# Design review: a nanobody against a YdhG-like protein

The target was the YdhG-like domain-containing protein from Clostridiales bacterium.

Target sequence: MEEKKKLETIDEYIAEYPAELQVKMQELREFIKKCAPEATERISWGMPTFYIQGNLVHFAMNKGYIGLYPGESGVSVFIDDLADYTTTKGSIHLPLNKSMPYDLIKRIVEYRVDENKKIAQERLEKKKNKKK

Starting nanobody, numbered sequentially rather than by an antibody scheme: QVQLQESGGGLVQAGGSLRLSCATSTHLSDLIIMAWFRQAPGKEREFVAVLLIGPGYTDYANSVKNRFTISRDNAKNTVYLQMNSLKPEDTAVYYCAAISYLVGEDDLEDYANWGQGTQVTVSS

Predicted starting complex, target first:
């Protein structure tokens, strides 16, 4: 039995799945790119990942759903809008048998972009304050 | 605030086996990642194994691949590290760590919760 190969790109990750799941993941991937055009793509934690001044959002195929991992605030700030979805502190479960809530995903991703920029600015200010 | 408690460390002869446990104070489904790290005297803490709770993805440091296996028991809210074919080089304090949400730079600071560690000593 061949060992699972190390995946280095989102293209490689998506290619491991059946065609209908590839279409769904590629649609989500392209949508996130539109929401965060400055973000780069990578694999982190074995998952498709978008990055802008830190990890922005991850997604991964699960049995029966795509997991979206937008950070704590990406869940908590939008918790009322996520009432129809299974969530944890750091994840949103997007069932494959429901329409994707792209308007909500857009709001979450844009919020996280702004948050990452704010955090990066705060880290820069802390470094300046620690210098003599 | 997730509390993590390692157990199962000890003294073992080279070639032997140990199973480490990491009990969590929360349901594992509330976490995204559980990982094991280790730190030998005078060295930096190094990655050993990771388990992505939802999808079940696992990965291992090259030095332990095919000898160590990370696994879980959801009913006990516990993650395990099965360590086989132990070598003196595996001597270290082993820490479990957890991530409940993924934000940051993919470094040690991204792990919000750490256990106290359990000593593993492999004698030749």
């Amino acid at each position: 039995m061949e060992e699972k190969k190390k995946l280095e790109t989102i293209d490689e990750y998506i290619a491991e799945y059946p065609a209908e799941l590839q279409v769904k993941m590629q649609e989500l991937r392209e949508f996130i790119k539109k929401c965060a055009p400055e973000a780069t793509e990578r694999i982190s934690w074995g998952m498709p990942t978008f990055y802008i001044q830190g990890n922005l959002v991850h997604f991964a195929m699960n049995k029966g759903y795509i997991g979206l991992y937008p950070g704590e605030s990406g869940v908590s700030v939008f918790i009322d809008d996520l009432a129809d979805y299974t969530t944890t502190k750091g994840s949103i479960h997007l069932p494959l048998n429901k329409s994707m809530p792209y308007d909500l995903i857009k709001r979450i991703v844009e919020y996280r972009v702004d948050e990452n920029k704010k955090i990066a600015q705060e880290r820069l200010e802390k470094k300046k304050n620690k210098k003599k | 605030q997730v509390q993590l408690q390692e157990s199962g460390g000890g003294l073992v002869q080279a070639g032997g086996s140990l199973r480490l446990s990491c009990a969590t104070s929360t349901h594992l489904s509330d976490l995204i990642i559980m990982a094991w790290f280790r730190q030998a005297p005078g060295k930096e803490r190094e990655f050993v194994a990771v388990l992505l709770i939802g999808p079940g993805y696992t990965d291992y440091a090259n030095s332990v691949k095919n000898r160590f296996t990370i696994s879980r028991d959801n009913a006990k809210n516990t993650v395990y590290l099965q360590m086989n074919s132990l070598k003196p080089e595996d001597t270290a304090v082993y820490y479990c760590a957890a991530i409940s949400y993924l934000v940051g730079e993919d470094d040690l600071e991204d792990y919000a919760n750490w256990g106290q560690g359990t000593q593993v000593t492999v004698s030749s």

All structures and binding outcomes here were predicted, and none was measured in an experiment.

## Candidate 1: P55Y

Binder Pro55, in CDR2, rested against target Asn62 and was swapped for tyrosine. Versus the starting design, P55Y was predicted to bind far worse. The variant could not be placed reliably on the target. Tyrosine may have been too bulky here, or the loop may have needed proline's rigid backbone. The starting design remained the running best.

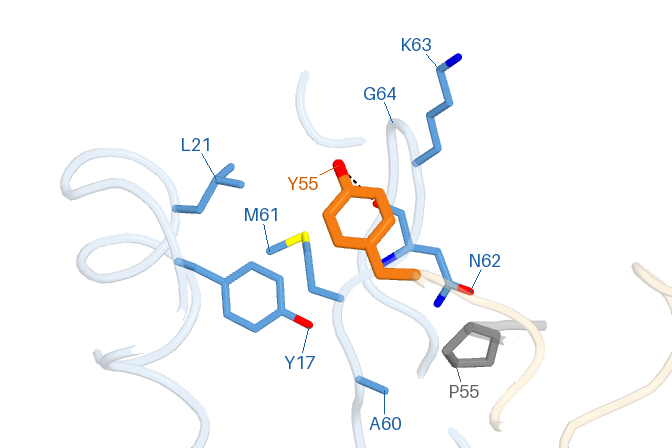
P55Y is shown near target Ala60, Met61 and Asn62, with the old side chain gray, the new one orange and target residues blue. Only one of the repeated predictions is pictured each time, with dashes for its possible hydrogen bonds; a bond that most other predictions lack is treated as absent in the text.

## Candidate 2: D106E

Binder Asp106, in CDR3, hydrogen-bonded to target Ser44, Trp45 and Asn55. Adding D106E was expected to tighten binding, and this candidate became the running best.

Glu106 lay against target Ser44 and Trp45 and hydrogen-bonded to the Trp45 backbone. Binder Asp110 gained contact with that tryptophan as binder Val50 lost it, and the bond between the backbones of binder Gly104 and target Asn55 disappeared. The extra methylene probably helped this version of the loop combine packing with hydrogen bonding.

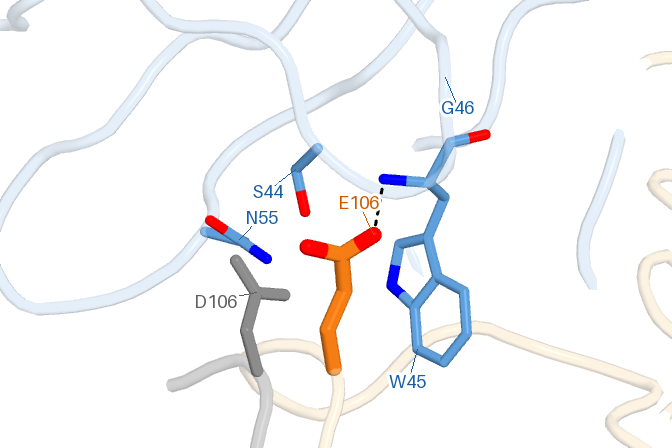
D106E is shown with target Ser44, Trp45, Gly46 and Asn55.

## Candidate 3: I53L+G54V+I99H

In the binder's CDR2, Ile53 had no lasting target contact and Gly54 grazed target Asn62, while Ile99 in CDR3 leaned on target Trp45. The I53L+G54V+I99H variant was computed to bind less strongly than the running best and was dropped.

It adopted a different pose. Leu53 stayed clear, Val54 met target Gly90, and His99 only brushed target Arg123. Restricting a flexible glycine or putting a polar ring in place of isoleucine could each have contributed, but their effects were not separated.

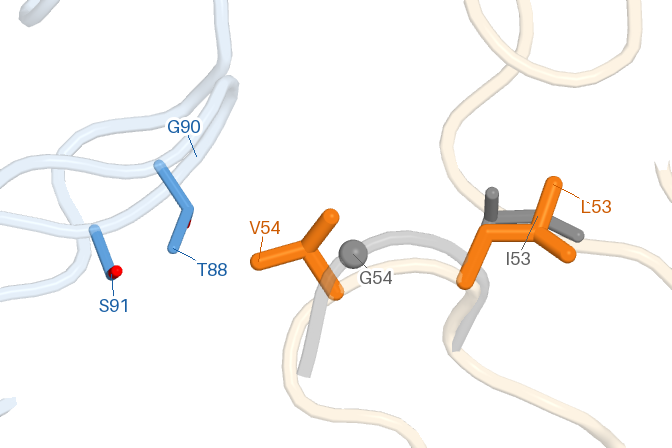
G54V and I53L are shown with target Thr88, Gly90 and Ser91, the old binder laid onto the new pose.

## Candidate 4: Y57S

Binder Tyr57, in CDR2, lay against target Trp45 and Gly46. Versus the running best, Y57S was predicted to bind about equally well, and it was not kept. Ser57 made no persistent target contact, which suggests that the aromatic ring had contributed little despite sitting in the interface.

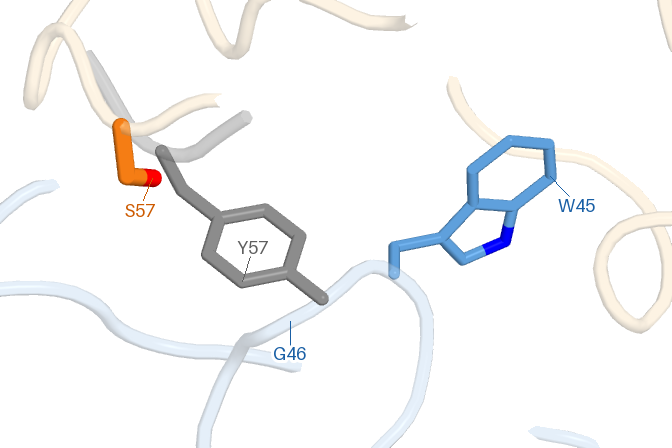
Y57S is shown beside target Trp45 and Gly46.

## Candidate 5: V103T

Binder Val103, in CDR3, had no stable contact with the target. Adding V103T was expected to strengthen binding, and it joined D106E in the running best.

Thr103 also stayed off the target. Elsewhere, binder Pro55 gained contact with target Ala60, and binder Glu105 lost its packing against target Tyr51. Threonine resembles valine in shape but carries a hydroxyl, so it may have suited the solvent or adjusted the loop. The contacts offered no direct explanation.

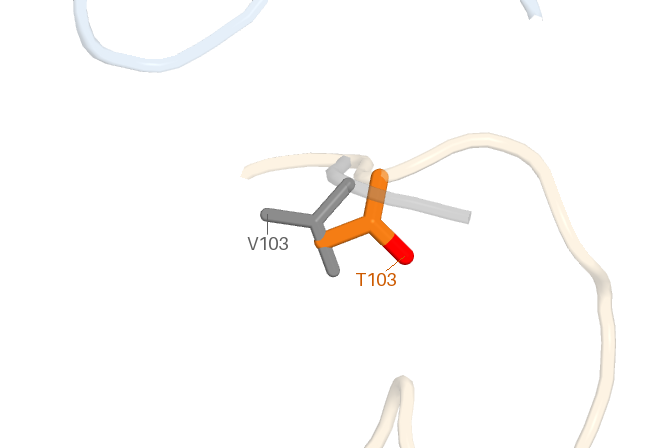
V103T is shown with no target residue close enough to be drawn.

## Candidate 6: I33N

Binder Ile33, in CDR1, sat against target Trp45. The I33N variant was modelled as binding much less strongly than the running best and was discarded. No dependable pose emerged. Asparagine is close to isoleucine in size, but its amide needs hydrogen-bond partners, so it was probably a poor substitute for a hydrocarbon surface against the indole ring.

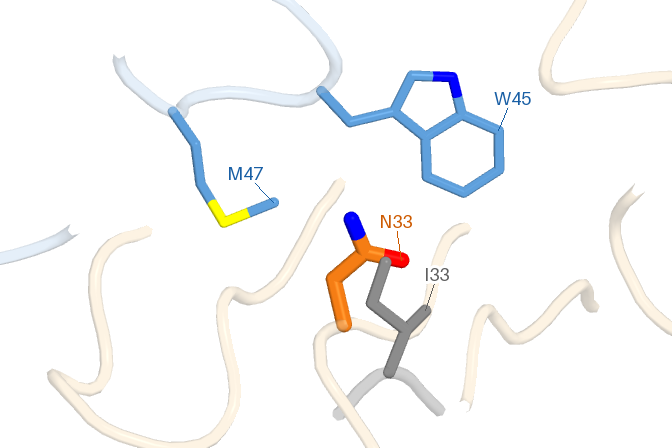
I33N is shown with target Trp45 and Met47.

## Candidate 7: D30T

Binder Asp30, in CDR1, made only glancing contact with target Thr88. Versus the running best, D30T was predicted to bind about as well, and it was not carried forward. Thr30 grazed the same residue, while binder Pro55 lost contact with target Ala60. The negative charge seemed dispensable at this peripheral position.

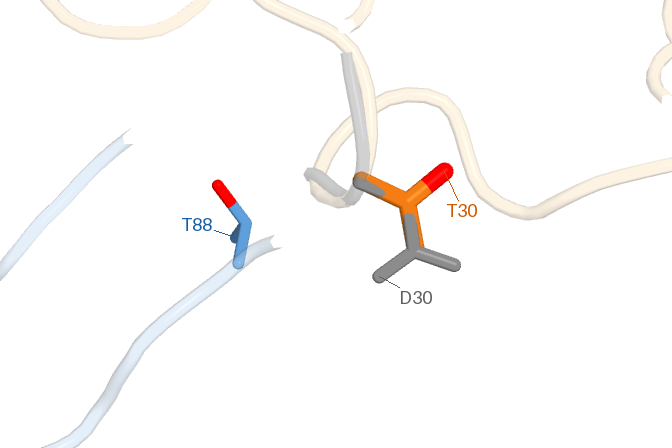
D30T is shown next to target Thr88.

## Candidate 8: Y57N+G104Y+E106M

Binder Tyr57 contacted target Trp45 and Gly46. In CDR3, the Gly104 backbone hydrogen-bonded to target Asn55 in the running best, and Glu106 lay along target Ser44 and Trp45, bonding to the latter's backbone. Adding Y57N+G104Y+E106M was expected to make binding far weaker, so the running best stood.

The variant had no trustworthy pose. Since position 57 had tolerated serine, the CDR3 swaps were the likelier causes. Tyrosine might have crowded the loop at 104, and methionine could not reproduce glutamate's hydrogen bond, but neither was tested alone.

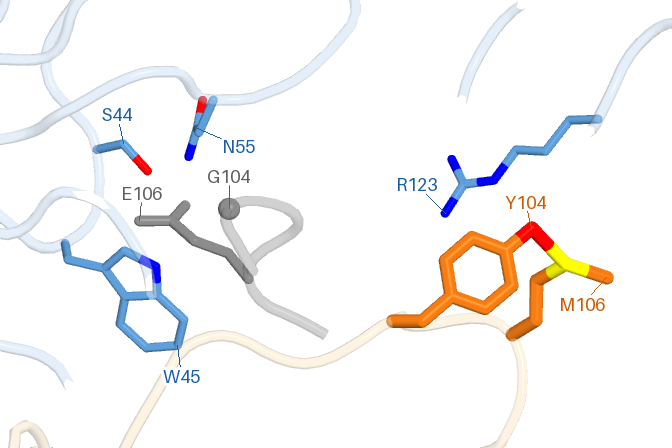
G104Y and E106M are shown with target Ser44, Trp45, Asn55 and Arg123, the variant laid onto the earlier design's pose.

## Candidate 9: D30N+I99T+G104D

Binder Asp30 skimmed target Thr88, binder Ile99 rested on target Trp45, and binder Gly104 bonded through its backbone to target Asn55. The D30N+I99T+G104D variant was computed to bind far less strongly than the running best and was set aside.

The pose shifted. Asn30 and Thr99 held no lasting contacts, although Asp104 hydrogen-bonded to target Asn55. Binder Val50, Leu52 and Thr103 gained contacts with target Trp45, but binder Pro55 left target Asn62, and binder Glu106 lost its contact with target Ser44 and its bond to the Trp45 backbone. The gains apparently did not offset the losses, and no single swap could be blamed.

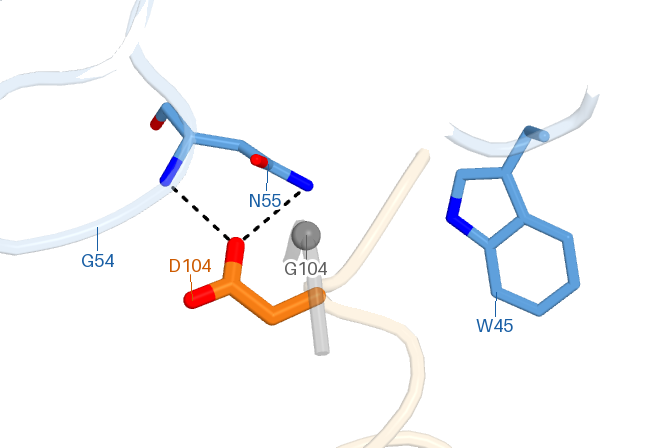
G104D is shown with target Trp45, Gly54 and Asn55.

## Candidate 10: I32L+Y57F+T58I

Binder Ile32, in CDR1, contacted target Tyr69 and Gly90. In CDR2, Tyr57 met target Trp45 and Gly46, while Thr58 had no regular partner on the target. Versus the running best, I32L+Y57F+T58I was predicted to bind about the same and was not adopted.

Leu32 and Phe57 kept their predecessors' contacts, and Ile58 stayed clear. The two conservative swaps probably preserved enough nonpolar surface to leave the fit unchanged.

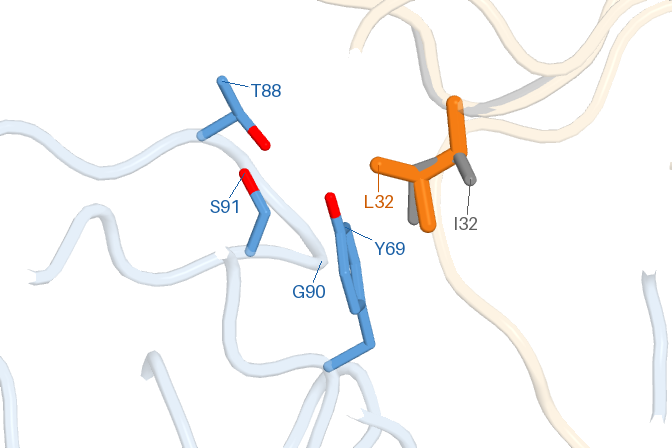
I32L is shown with target Tyr69, Thr88, Gly90 and Ser91.

## Candidate 11: S100W+G104S+E106S

All three swaps fell in the binder's CDR3. Ser100 touched target Lys89 and shared a backbone-to-backbone hydrogen bond with target Gly90. Gly104 bonded to target Asn55, and Glu106 engaged target Ser44 and Trp45. Adding S100W+G104S+E106S was expected to make binding tighter, and all three were carried into the running best.

Trp100 lay against target Lys89 without the Gly90 bond. Ser104 contacted target Gly54 and bonded backbone to backbone with target Asn55, while Ser106 only brushed target Trp45 and Asn55. Binder Glu105 gained a salt bridge with target Arg123, and binder Leu108 took over from binder Ile99 and Tyr111 in packing against target Trp45.

An indole can cover lysine's aliphatic stem, and the small serines may have let the loop resettle. The gain could be assigned only to the combination.

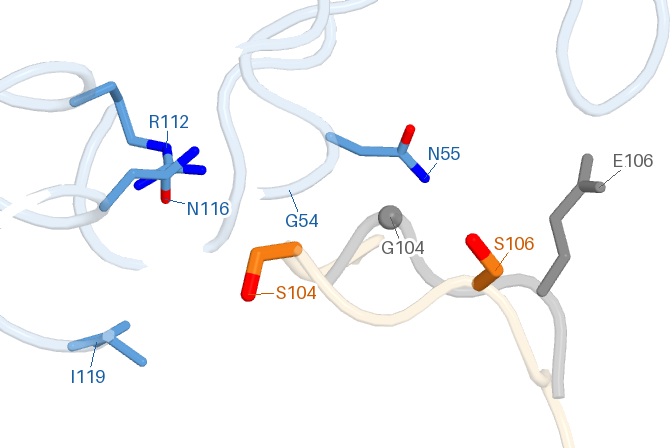
G104S and E106S are shown with target Gly54, Asn55, Arg112, Asn116 and Ile119, the old binder laid onto the new pose.

## Candidate 12: L52Y

Binder Leu52, in CDR2, nestled against target Met47. The L52Y variant was modelled as binding much more weakly than the running best and was rejected. It could not be positioned with confidence. A plausible reason was that tyrosine's long, rigid ring and polar tip did not fit where leucine had met the methionine.

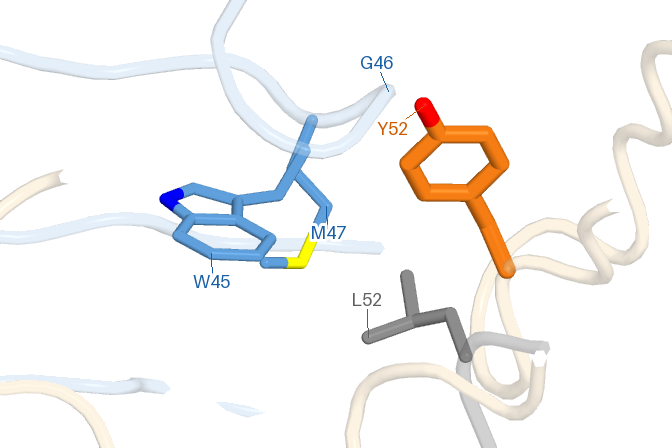
L52Y is shown with target Trp45, Gly46 and Met47.

## Candidate 13: S104T

Binder Ser104 touched target Gly54 and shared a main-chain hydrogen bond with target Asn55. Versus the running best, S104T was predicted to bind far worse, so serine stayed.

Thr104 kept both interactions, but binder Leu108 lost contact with target Trp45. Threonine's branching next to the backbone may have strained the loop, although such a small change in contacts did not fully explain so large a drop.

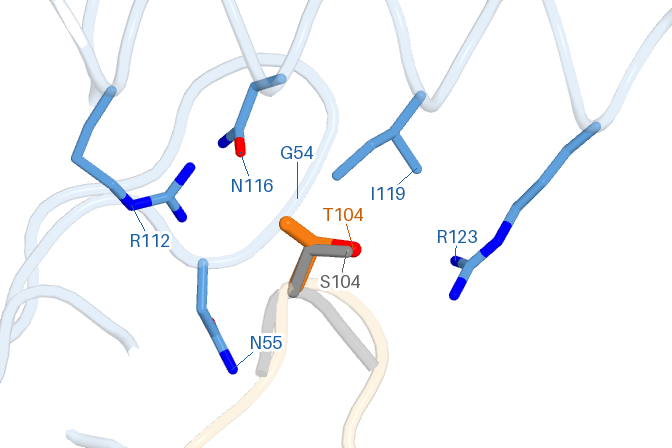
S104T is shown with target Gly54, Asn55, Arg112, Asn116, Ile119 and Arg123.

## Candidate 14: P55L+S106G+L108Q

Binder Pro55 sat against target Ala60 and Asn62. In CDR3, Ser106 grazed target Trp45 and Asn55, and Leu108 rested on that tryptophan. Adding P55L+S106G+L108Q was expected to weaken binding greatly, and none of the swaps was kept.

No reliable pose was found. Removing proline and introducing glycine could have loosened two loops, while glutamine made a hydrophobic partner of target Trp45 polar. This candidate could not distinguish among those causes.

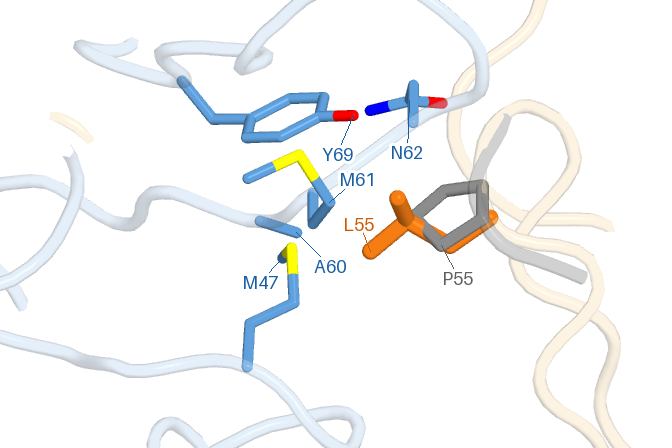
P55L is shown with target Met47, Ala60, Asn62 and Tyr69, the variant laid onto the earlier design's pose.

## Candidate 15: Y101I+L108I+Y111D

In the binder's CDR3, Tyr101 lay against target Glu72 and Lys89, Leu108 contacted target Trp45, and Tyr111 just reached the same tryptophan. The Y101I+L108I+Y111D variant was computed to bind far less strongly than the running best and was dropped.

Ile101 met target Tyr69 instead, Ile108 stayed on target Trp45, and Asp111 had no lasting contact. Binder Ile99 also returned to target Trp45. Losing the aromatic ring at 101 or introducing a charge at 111 may have been costly, but no swap was isolated.

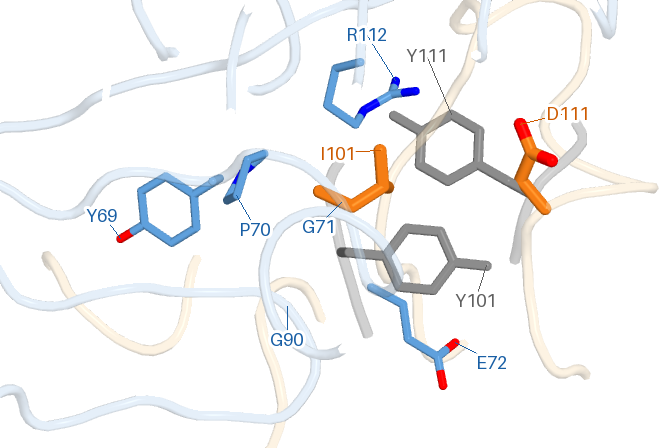
Y101I and Y111D are shown with target Tyr69, Glu72, Gly90 and Arg112, the old binder laid onto the new pose.

## Candidate 16: P55L

Binder Pro55, which contacted target Ala60 and Asn62, was swapped for leucine on its own. Versus the running best, P55L was predicted to bind far worse and was not kept.

Again there was no credible pose, so this swap could have sufficed to sink candidate 14. With tyrosine and leucine both faring badly, the position probably needed proline's compact shape or its backbone constraint.

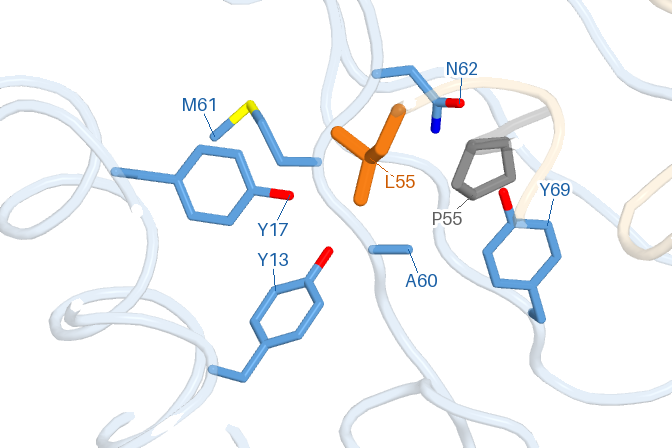
P55L is shown with target Ala60, Met61, Asn62 and Tyr69.

## The resulting design

The overall best was candidate 11, which carried S100W+V103T+G104S+E106S on the D106E background, leaving serine in place of the original Asp106. It had a confidently modelled interface and was predicted to bind far better than the starting nanobody.

Final sequence: QVQLQESGGGLVQAGGSLRLSCATSTHLSDLIIMAWFRQAPGKEREFVAVLLIGPGYTDYANSVKNRFTISRDNAKNTVYLQMNSLKPEDTAVYYCAAIWYLTSESDLEDYANWGQGTQVTVSS

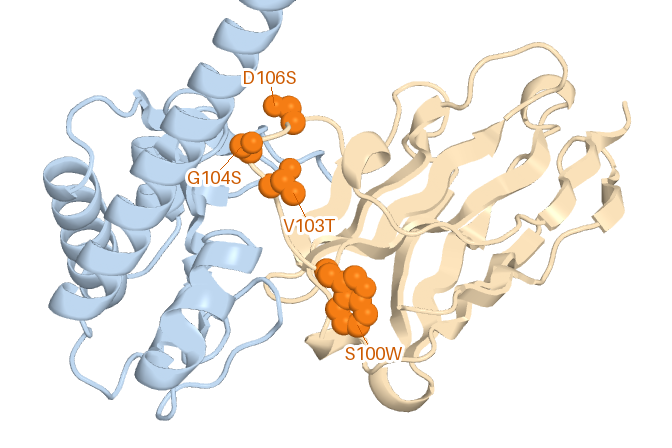
The whole final complex is shown with the target pale blue, the binder pale orange and the side chains that differ from the start as orange spheres.

## What this target wants from a binder

The predictions favored nonpolar side chains around target Trp45 and Met47, with binder Ile33 and Leu108 on the tryptophan and Leu52 on the methionine. They also favored proline at binder position 55, against target Ala60 and Asn62, and accepted isoleucine or leucine at 32, against target Tyr69 and Gly90.

In CDR3, the favored arrangement put aromatic Trp100 and Tyr101 against target Lys89, threonine at 103, and small serines at 104 and 106, with the backbone at 104 bonding to target Asn55. Much of that support came from combined swaps. Binder Leu102 contacted target Trp45 and His58, and binder Asp59 and Glu105 formed salt bridges with target Lys6 and Arg123, respectively, but these three were never varied.

Binder positions 30 and 57 appeared tolerant. The predictions argued against a polar amide at 33, a large aromatic at 52, bulkier replacements for Pro55, and even threonine's extra methyl group at 104.